# Mutations in a nanobody modelled against a MarR family regulator

The nanobody covered a largely helical surface, with adjoining loops, on a MarR family winged helix-turn-helix transcriptional regulator from Streptomycetaceae. All structures and mutation effects were computed, and none was measured experimentally.

Target sequence: MTGEDLLRLLVRTQIHLWEAADSALRDTHDLPLARYLPMRVIEQVPDCRIQDIAEQLAITNSGASQAVDKIERSGHAQRRPNPTDRRSSVVELTASGRELLDAAAKTLDQEMRRNLKVLPETARRQMADSLEALLAPLPD

Starting nanobody: EVQLVESGGGLVQAGGSLRLSCVASGIRFLNFYSAWYRQPPGNERDWVATIWGRSTRYADSVKGRFTVSRDNAKNTLYLQMNSLEPEDTATYYCWDQFRRIWGQGTLVTVSS

Predicted structure:
């Protein structure tokens, strides 16, 4: 198997699992995965800014801003002035946004467990180890 | 400029404990993939521990003795090291996958 073959397999697997997660969240919570992921970043990063969301998700600042707009319009997040830099704003989840995020996380975990059941526990552990090794710094 | 700065190293007796810190500046320390590595004298850097979101993983040689954690409010990654052994003597580095940067390292020496 060539390096290109491995790359293509990884890309196809990511697309498949993304679509499974997205479908599960849409079906249960009317929540696209593309909106779930920014909500998770907002929850995890103190004084979260649009730039933080863009960086964490490897998307544009414009894309992150558009996602936050949608989350705000649904009542799940709000922007506030940044107390340490008034030219920027921070994003925070509302109480309903936190409840939705927690419920959606359970749905996502269940769907991913269902998709991974084709692998024995040892194979799942080996896959996790291998993926983490690929994220390690490259040799000098 | 983006930097990671490790601290907390020093000389400690076998069986002792240390807590290492890695403070990020110029960026928000993210809840994505971050890791501790160590480089024993005269050897290559070895992976020690990884934190990703709420998940942690450890090298077999440190499992049960070391704990990695993160405090996003302080923009700091931690490595709690217990039951230290002379084989743990190394320069310890933090690594941030997102920016692909290293800290400068902090030396830990474990004496018999």
């Amino acid at each position: 198997m060539t390096g290109e073959d491995l790359l293509r397999l990884l890309v196809r697997t990511q697309i498949h699992l993304w679509e499974a997660a997205d479908s599960a969240l849409r079906d249960t919570h009317d929540l696209p995965l593309a909106r779930y992921l920014p909500m998770r970043v907002i929850e995890q990063v103190p004084d979260c800014r649009i730039q933080d969301i863009a960086e964490q998700l490897a998307i544009t600042n414009s894309g992150a801003s558009q996602a936050v707009d949608k989350i705000e319009r649904s009542g799940h997040a709000q922007r506030r002035p940044n107390p340490t830099d008034r030219r920027s704003s921070v994003v925070e989840l509302t109480a309903s946004g936190r409840e939705l995020l927690d419920a959606a996380a359970k749905t996502l975990d269940q769907e991913m467990r269902r998709n991974l059941k084709v692998l024995p526990e040892t194979a799942r552990r080996q896959m996790a180890d291998s993926l983490e090794a690929l994220l390690a710094p490259l040799p000098d | 400029e983006v930097q990671l700065v490790e601290s907390g190293g020093g000389l400690v007796q076998a069986g002792g404990s240390l807590r290492l810190s890695c403070v990020a500046s110029g960026i928000r320390f993210l809840n994505f993939y971050s890791a501790w590595y160590r480089q024993p004298p005269g050897n290559e850097r070895d992976w020690v521990a990884t934190i990703w979101g709420r998940s942690t993983r450890y090298a077999d040689s440190v499992k049960g003795r070391f704990t990695v954690s993160r405090d996003n409010a302080k923009n700091t990654l931690y490595l709690q090291m217990n039951s230290l052994e002379p084989e743990d003597t190394a320069t310890y580095y933090c690594w941030d996958q997102f920016r692909r940067i290293w800290g400068q390292g902090t030396l830990v020496t474990v004496s018999s």

Numbering runs sequentially along each chain, not by an antibody scheme. Residues belong to the binder unless labelled as the target's.

## 1. p.Arg28Asn/p.Phe32Gln

In CDR1, Arg28 lay against target Val45 and Asp52 and hydrogen-bonded to the backbone of target Pro46 and Asp47, while Phe32 grazed target Gln56. The mutant was predicted to bind worse. No reliable pose emerged, so neither mutation's role was clear.

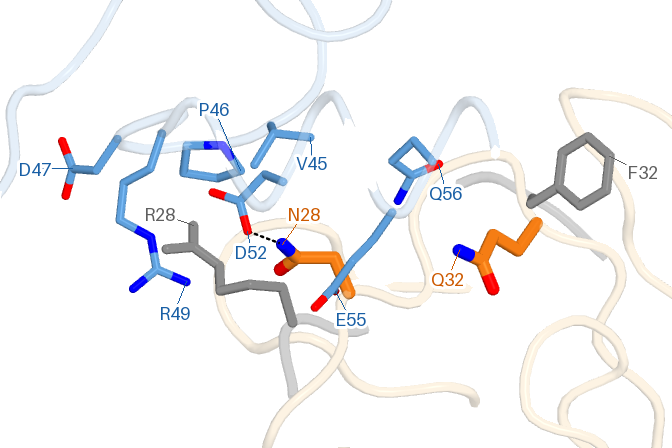
Mutations p.Arg28Asn/p.Phe32Gln near target Val45, Asp52 and Gln56, with old side chains gray, new ones orange and target residues blue. These views use one predicted model apiece and draw its polar contacts as dashes; only those that persist from model to model count as bonds in the text.

## 2. p.Arg57Lys/p.Arg99Ser

Arg57 in CDR2 formed salt bridges with target Asp129 and Glu132, as did Arg99 in CDR3 with target Glu55. Predicted affinity was lower, and the placement uncertain. Lysine kept the charge, but serine could not supply a salt bridge.

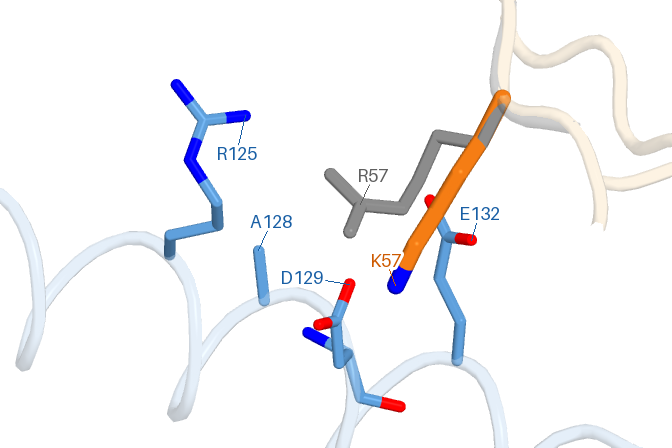
Mutation p.Arg57Lys, overlaid on the earlier pose, near target Asp129 and Glu132.

## 3. p.Leu30Arg/p.Arg57Phe

Leu30 in CDR1 rested on target Gln56, and Arg57 paired with target Asp129 and Glu132. The change was predicted to be deleterious. Although no dependable pose resulted, phenylalanine plausibly made a poor partner for those carboxylates.

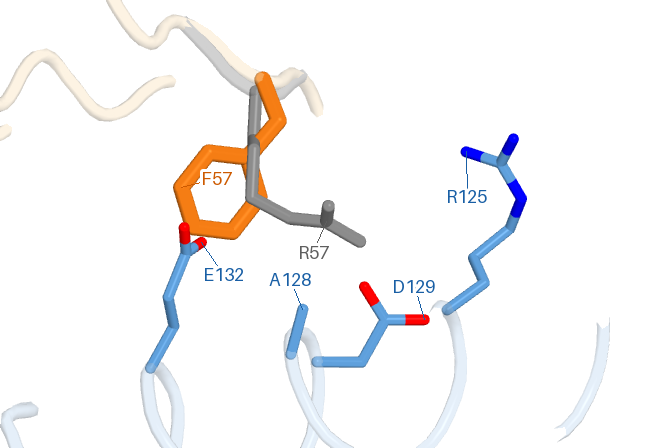
Mutation p.Arg57Phe, superimposed on the earlier pose, beside target Asp129 and Glu132.

## 4. p.Arg57His/p.Arg99Leu

Both arginines bridged to acids, Arg57 to target Asp129 and Glu132 and Arg99 to target Glu55. This mutant was predicted to bind worse and could not be placed confidently. Mostly neutral histidine and nonpolar leucine probably sacrificed the charge pairing.

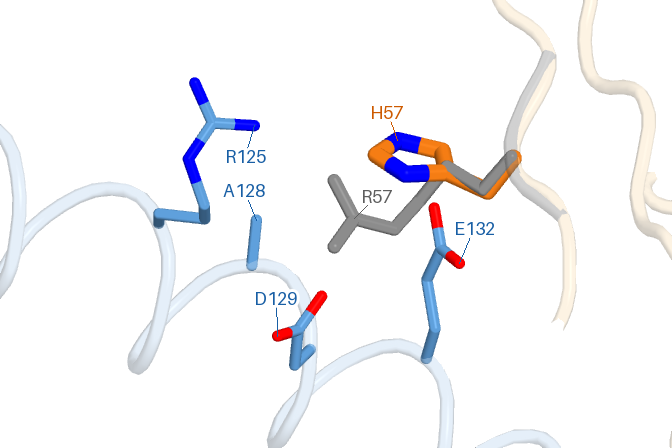
Mutation p.Arg57His, laid onto the earlier pose, with target Asp129 and Glu132.

## 5. p.Gly53Ile/p.Gln97Leu

Gly53 in CDR2 had no stable contact, and Gln97 in CDR3 touched target Leu135. Predicted affinity was much higher, making this the best design so far. Ile53 packed against target Arg40 and Leu97 against target Glu132, while Phe29 gained contact with target Val45 and Pro46. Added nonpolar surface may have covered the aliphatic parts of those charged side chains, though neither mutation was tested alone.

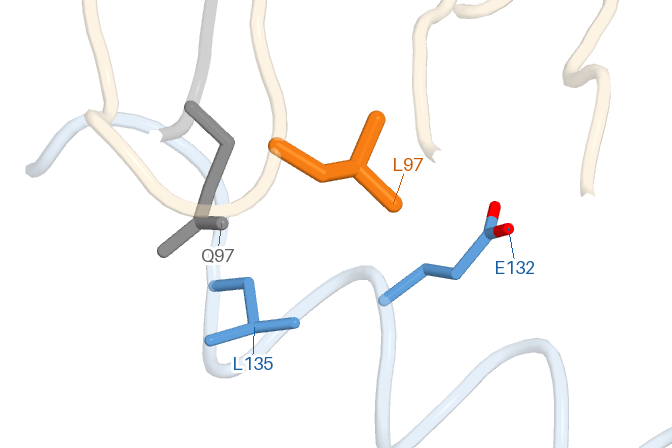
Mutation p.Gln97Leu with target Glu132 and Leu135.

## 6. p.Phe29Leu/p.Leu30Pro

Phe29 in CDR1 now lay on target Val45, Pro46 and Asp52, and the Leu30 backbone hydrogen-bonded to target Gln56. The pair was predicted to be deleterious. Leu29 made a backbone hydrogen bond to target Gln56, which Pro30 only brushed. Lost aromatic packing or proline's constrained backbone could have been responsible.

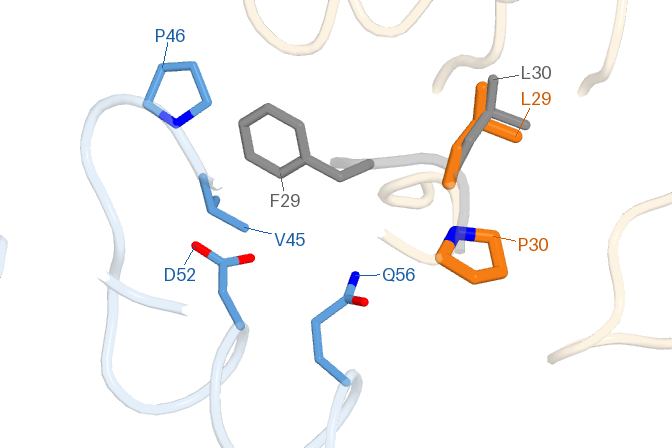
Mutations p.Phe29Leu/p.Leu30Pro with target Val45, Pro46, Asp52 and Gln56.

## 7. p.Phe98Ser/p.Arg99Lys

In CDR3, Phe98 contacted target Leu135 and Arg99 paired with target Glu55. The mutant was predicted to bind far worse. Neither new residue held a steady contact, suggesting that serine was too small to pack and that lysine could not reproduce arginine's reach or geometry.

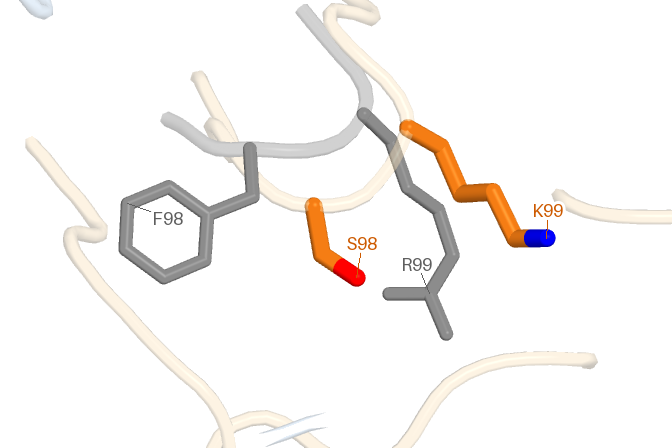
Mutations p.Phe98Ser/p.Arg99Lys, with the old binder overlaid on the new pose and no target residue close enough to draw.

## 8. p.Asn31Ser/p.Phe32Leu

In CDR1, Asn31 grazed target Gln56, while Phe32 sat against target Val41, Gln44, Val45 and Gln56. The mutations were predicted to be beneficial and were carried forward. Ser31 remained peripheral. Leu32 retained packing with both glutamines and a backbone hydrogen bond to target Gln56, but lost the valines. These contacts did not explain the gain.

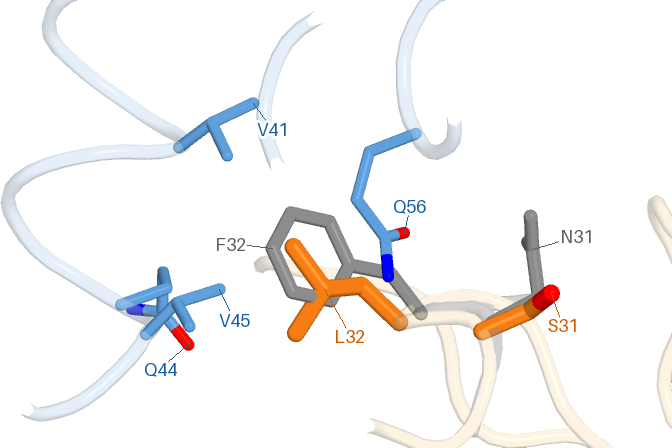
Mutations p.Asn31Ser/p.Phe32Leu with target Val41, Gln44, Val45 and Gln56.

## 9. p.Leu32Asn/p.Thr50Lys

Leu32 touched target Gln44 and Gln56, and Thr50 in CDR2 hydrogen-bonded to target Glu132. Predicted affinity was far lower, with no trustworthy pose. Asparagine may have weakened the packing, or lysine may have been too long for threonine's place despite its complementary charge.

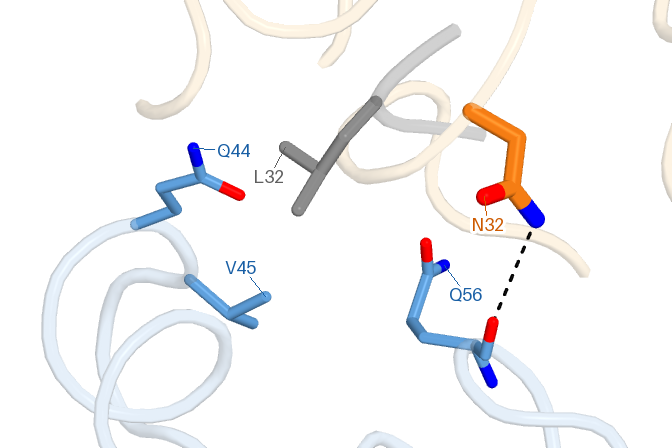
Mutation p.Leu32Asn with target Gln44, Val45 and Gln56.

## 10. p.Ser31Arg/p.Leu97Glu

Ser31 scarcely reached target Gln56, while Leu97 now rested on target Leu135. The combination was predicted to be strongly deleterious and left the binding mode unresolved. A carboxylate against leucine would probably be costly to desolvate, although the bulky arginine might also have interfered.

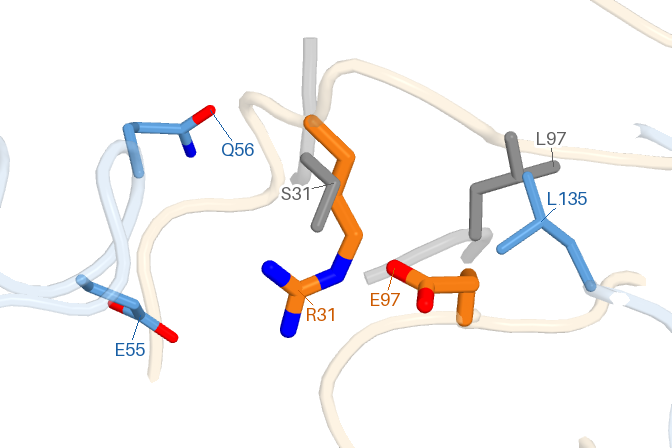
Mutations p.Ser31Arg/p.Leu97Glu with target Glu55, Gln56 and Leu135.

## 11. p.Leu30Met/p.Trp52Phe

Leu30 bonded through its backbone to target Gln56. Trp52 in CDR2 packed against target Ala128 and Glu132, hydrogen-bonding to the latter. The mutant was predicted to bind better and became the best design so far.

Met30 kept the backbone bond, whereas Phe52 only skimmed target Glu132. Framework Tyr37 and Arg45 gained contact with target Ala136 and Pro139, respectively, and the Tyr58 backbone bonded to target Arg125. The binder may have settled differently, so that contacts away from the mutations outweighed local losses.

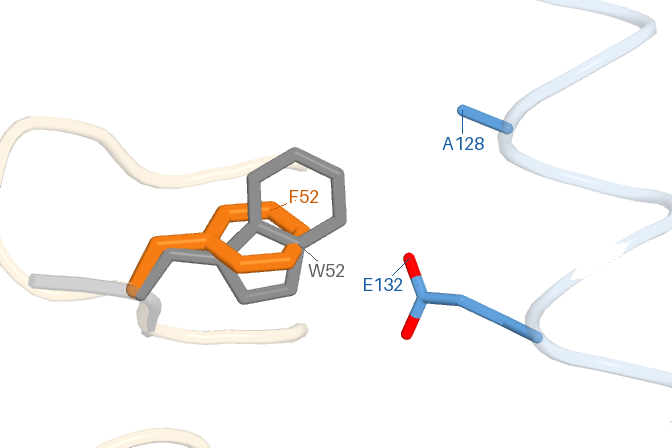
Mutation p.Trp52Phe with target Ala128 and Glu132.

## 12. p.Phe29Leu/p.Arg54Gln

Phe29 covered target Val45 and Pro46, and Arg54 in CDR2 bridged to target Asp109 while lying near target Arg40. Predicted affinity was lower. Leu29 reached only the valine, and Gln54 had no lasting contact. Reduced packing and the missing salt bridge probably outweighed any relief from repulsion between the arginines.

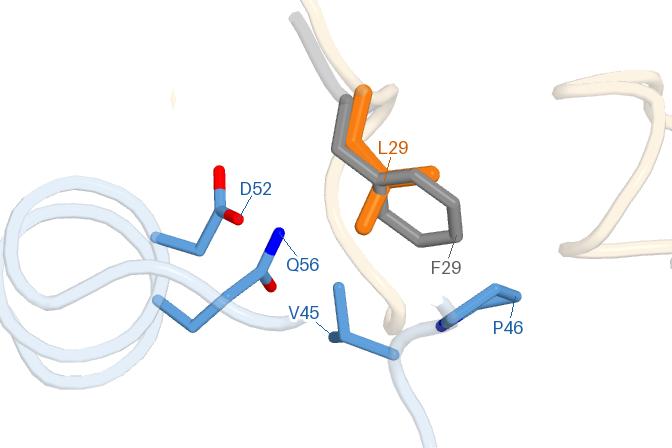
Mutation p.Phe29Leu with target Val45, Pro46, Asp52 and Gln56.

## 13. p.Phe29Tyr/p.Thr50Asn

Phe29 lay on target Val45 and Pro46, while Thr50 both packed against and hydrogen-bonded to target Glu132. The mutant was predicted to bind much worse. Tyr29 gained hydrogen bonds to target Glu55 and Gln56 but left target Pro46. Asn50 kept only the hydrogen bond, and Met30 lost its backbone bond. The new polar contacts apparently failed to compensate for those displaced.

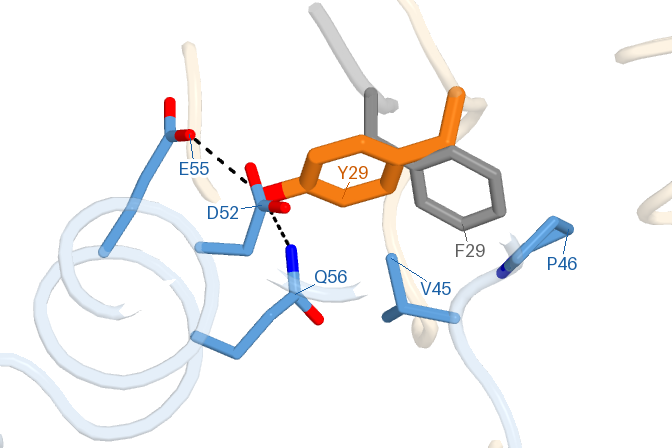
Mutation p.Phe29Tyr with target Val45, Pro46, Glu55 and Gln56.

## 14. p.Arg54Glu/p.Arg57Leu

Arg54 paired with target Asp109, and Arg57 with target Asp129 and Glu132. Replacing both was predicted to be highly deleterious. Glu54 formed a salt bridge with target Arg40, but Leu57 made only glancing contact with target Ala128 and Glu132. The new charge pair was probably a poor exchange for the original ones.

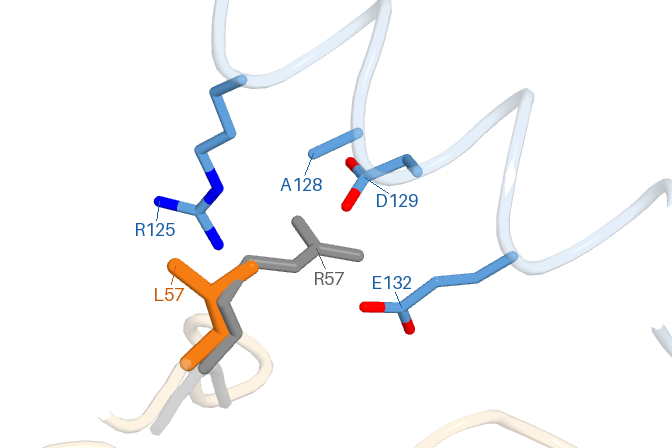
Mutation p.Arg57Leu with target Ala128, Asp129 and Glu132.

## 15. p.Met30Val/p.Arg99Tyr

The Met30 backbone bonded to target Gln56, and Arg99 bridged to target Glu55. Predicted affinity was much lower, and no convincing pose was found. Tyrosine's lack of positive charge may have mattered, or branched valine may have distorted CDR1.

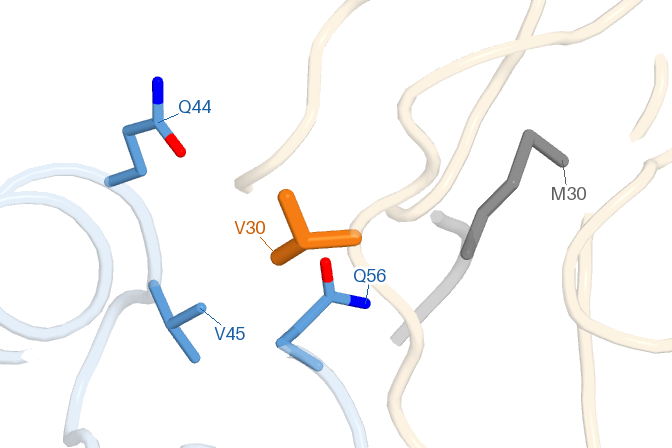
Mutation p.Met30Val with target Gln44, Val45 and Gln56.

## 16. p.Phe52Ala/p.Arg99Phe

Phe52 lightly touched target Glu132, while Arg99 paired with target Glu55. This mutant was predicted to bind far worse, without a reliable orientation. Loss of the salt bridge was again a plausible cause, though alanine might also have removed support for CDR2.

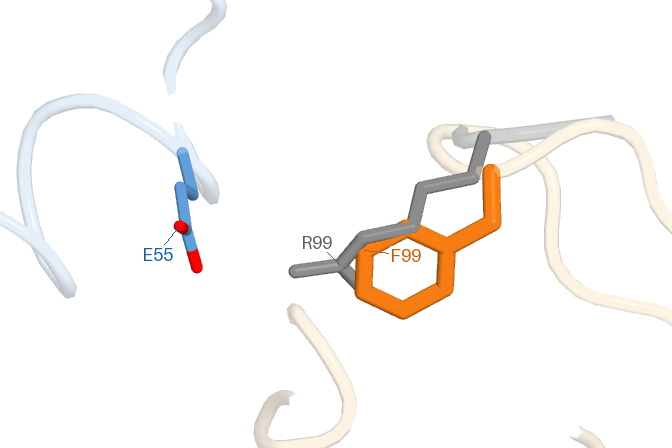
Mutation p.Arg99Phe, overlaid on the earlier pose, beside target Glu55.

## 17. p.Phe29Leu/p.Arg57Ile

Phe29 contacted target Val45 and Pro46, and Arg57 bridged to target Asp129 and Glu132. The mutations were predicted to be strongly deleterious. The pose was uncertain, but losing both the aromatic ring and the charge could have loosened two separate patches.

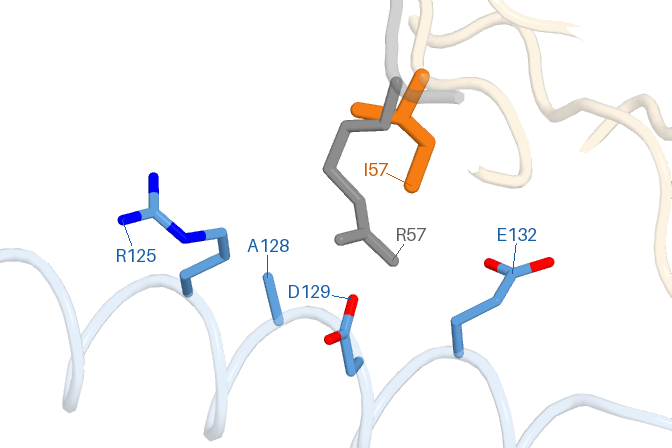
Mutation p.Arg57Ile with target Ala128, Asp129 and Glu132.

## What the predictions favored

Mutant 11 was the best overall, carrying p.Leu30Met/p.Asn31Ser/p.Phe32Leu/p.Trp52Phe/p.Gly53Ile/p.Gln97Leu. Its interface was confidently modelled, and its predicted affinity was much higher than that of the starting design.

Final nanobody: EVQLVESGGGLVQAGGSLRLSCVASGIRFMSLYSAWYRQPPGNERDWVATIFIRSTRYADSVKGRFTVSRDNAKNTLYLQMNSLEPEDTATYYCWDLFRRIWGQGTLVTVSS

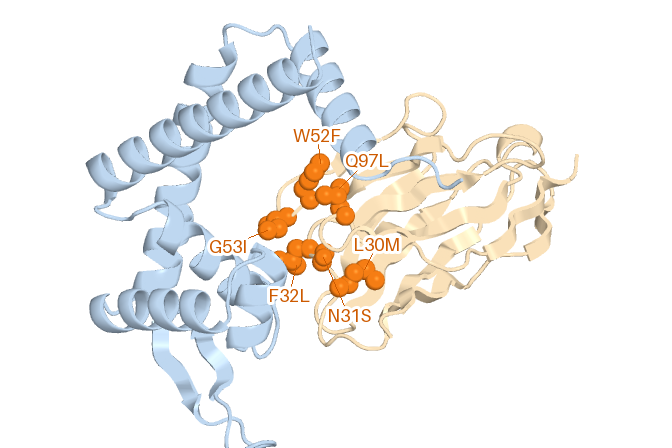
The final complex, with the target pale blue, the binder pale orange and side chains differing from the start as orange spheres.

Because mutations came in pairs, preferences at individual positions remained inferences. The predictions favored arginines facing the target's acids: Arg57 at target Asp129 and Glu132, Arg99 at target Glu55, Arg54 at target Asp109 and Arg28 at target Asp52.

They also favored nonpolar packing, with Phe29 on target Val45 and Pro46, Leu32 on target Gln44 and Gln56, Ile53 on target Arg40 and Gln44, and Leu97 on target Leu135. Small, polar Thr50 suited target Glu132, and the backbone at positions 30 and 32 bonded to target Gln56.

Changes to avoid, on these predictions, included replacing those arginines, even with lysine at 57 or 99, substituting leucine or tyrosine for Phe29, enlarging Thr50, and placing polar side chains at 32 or 97.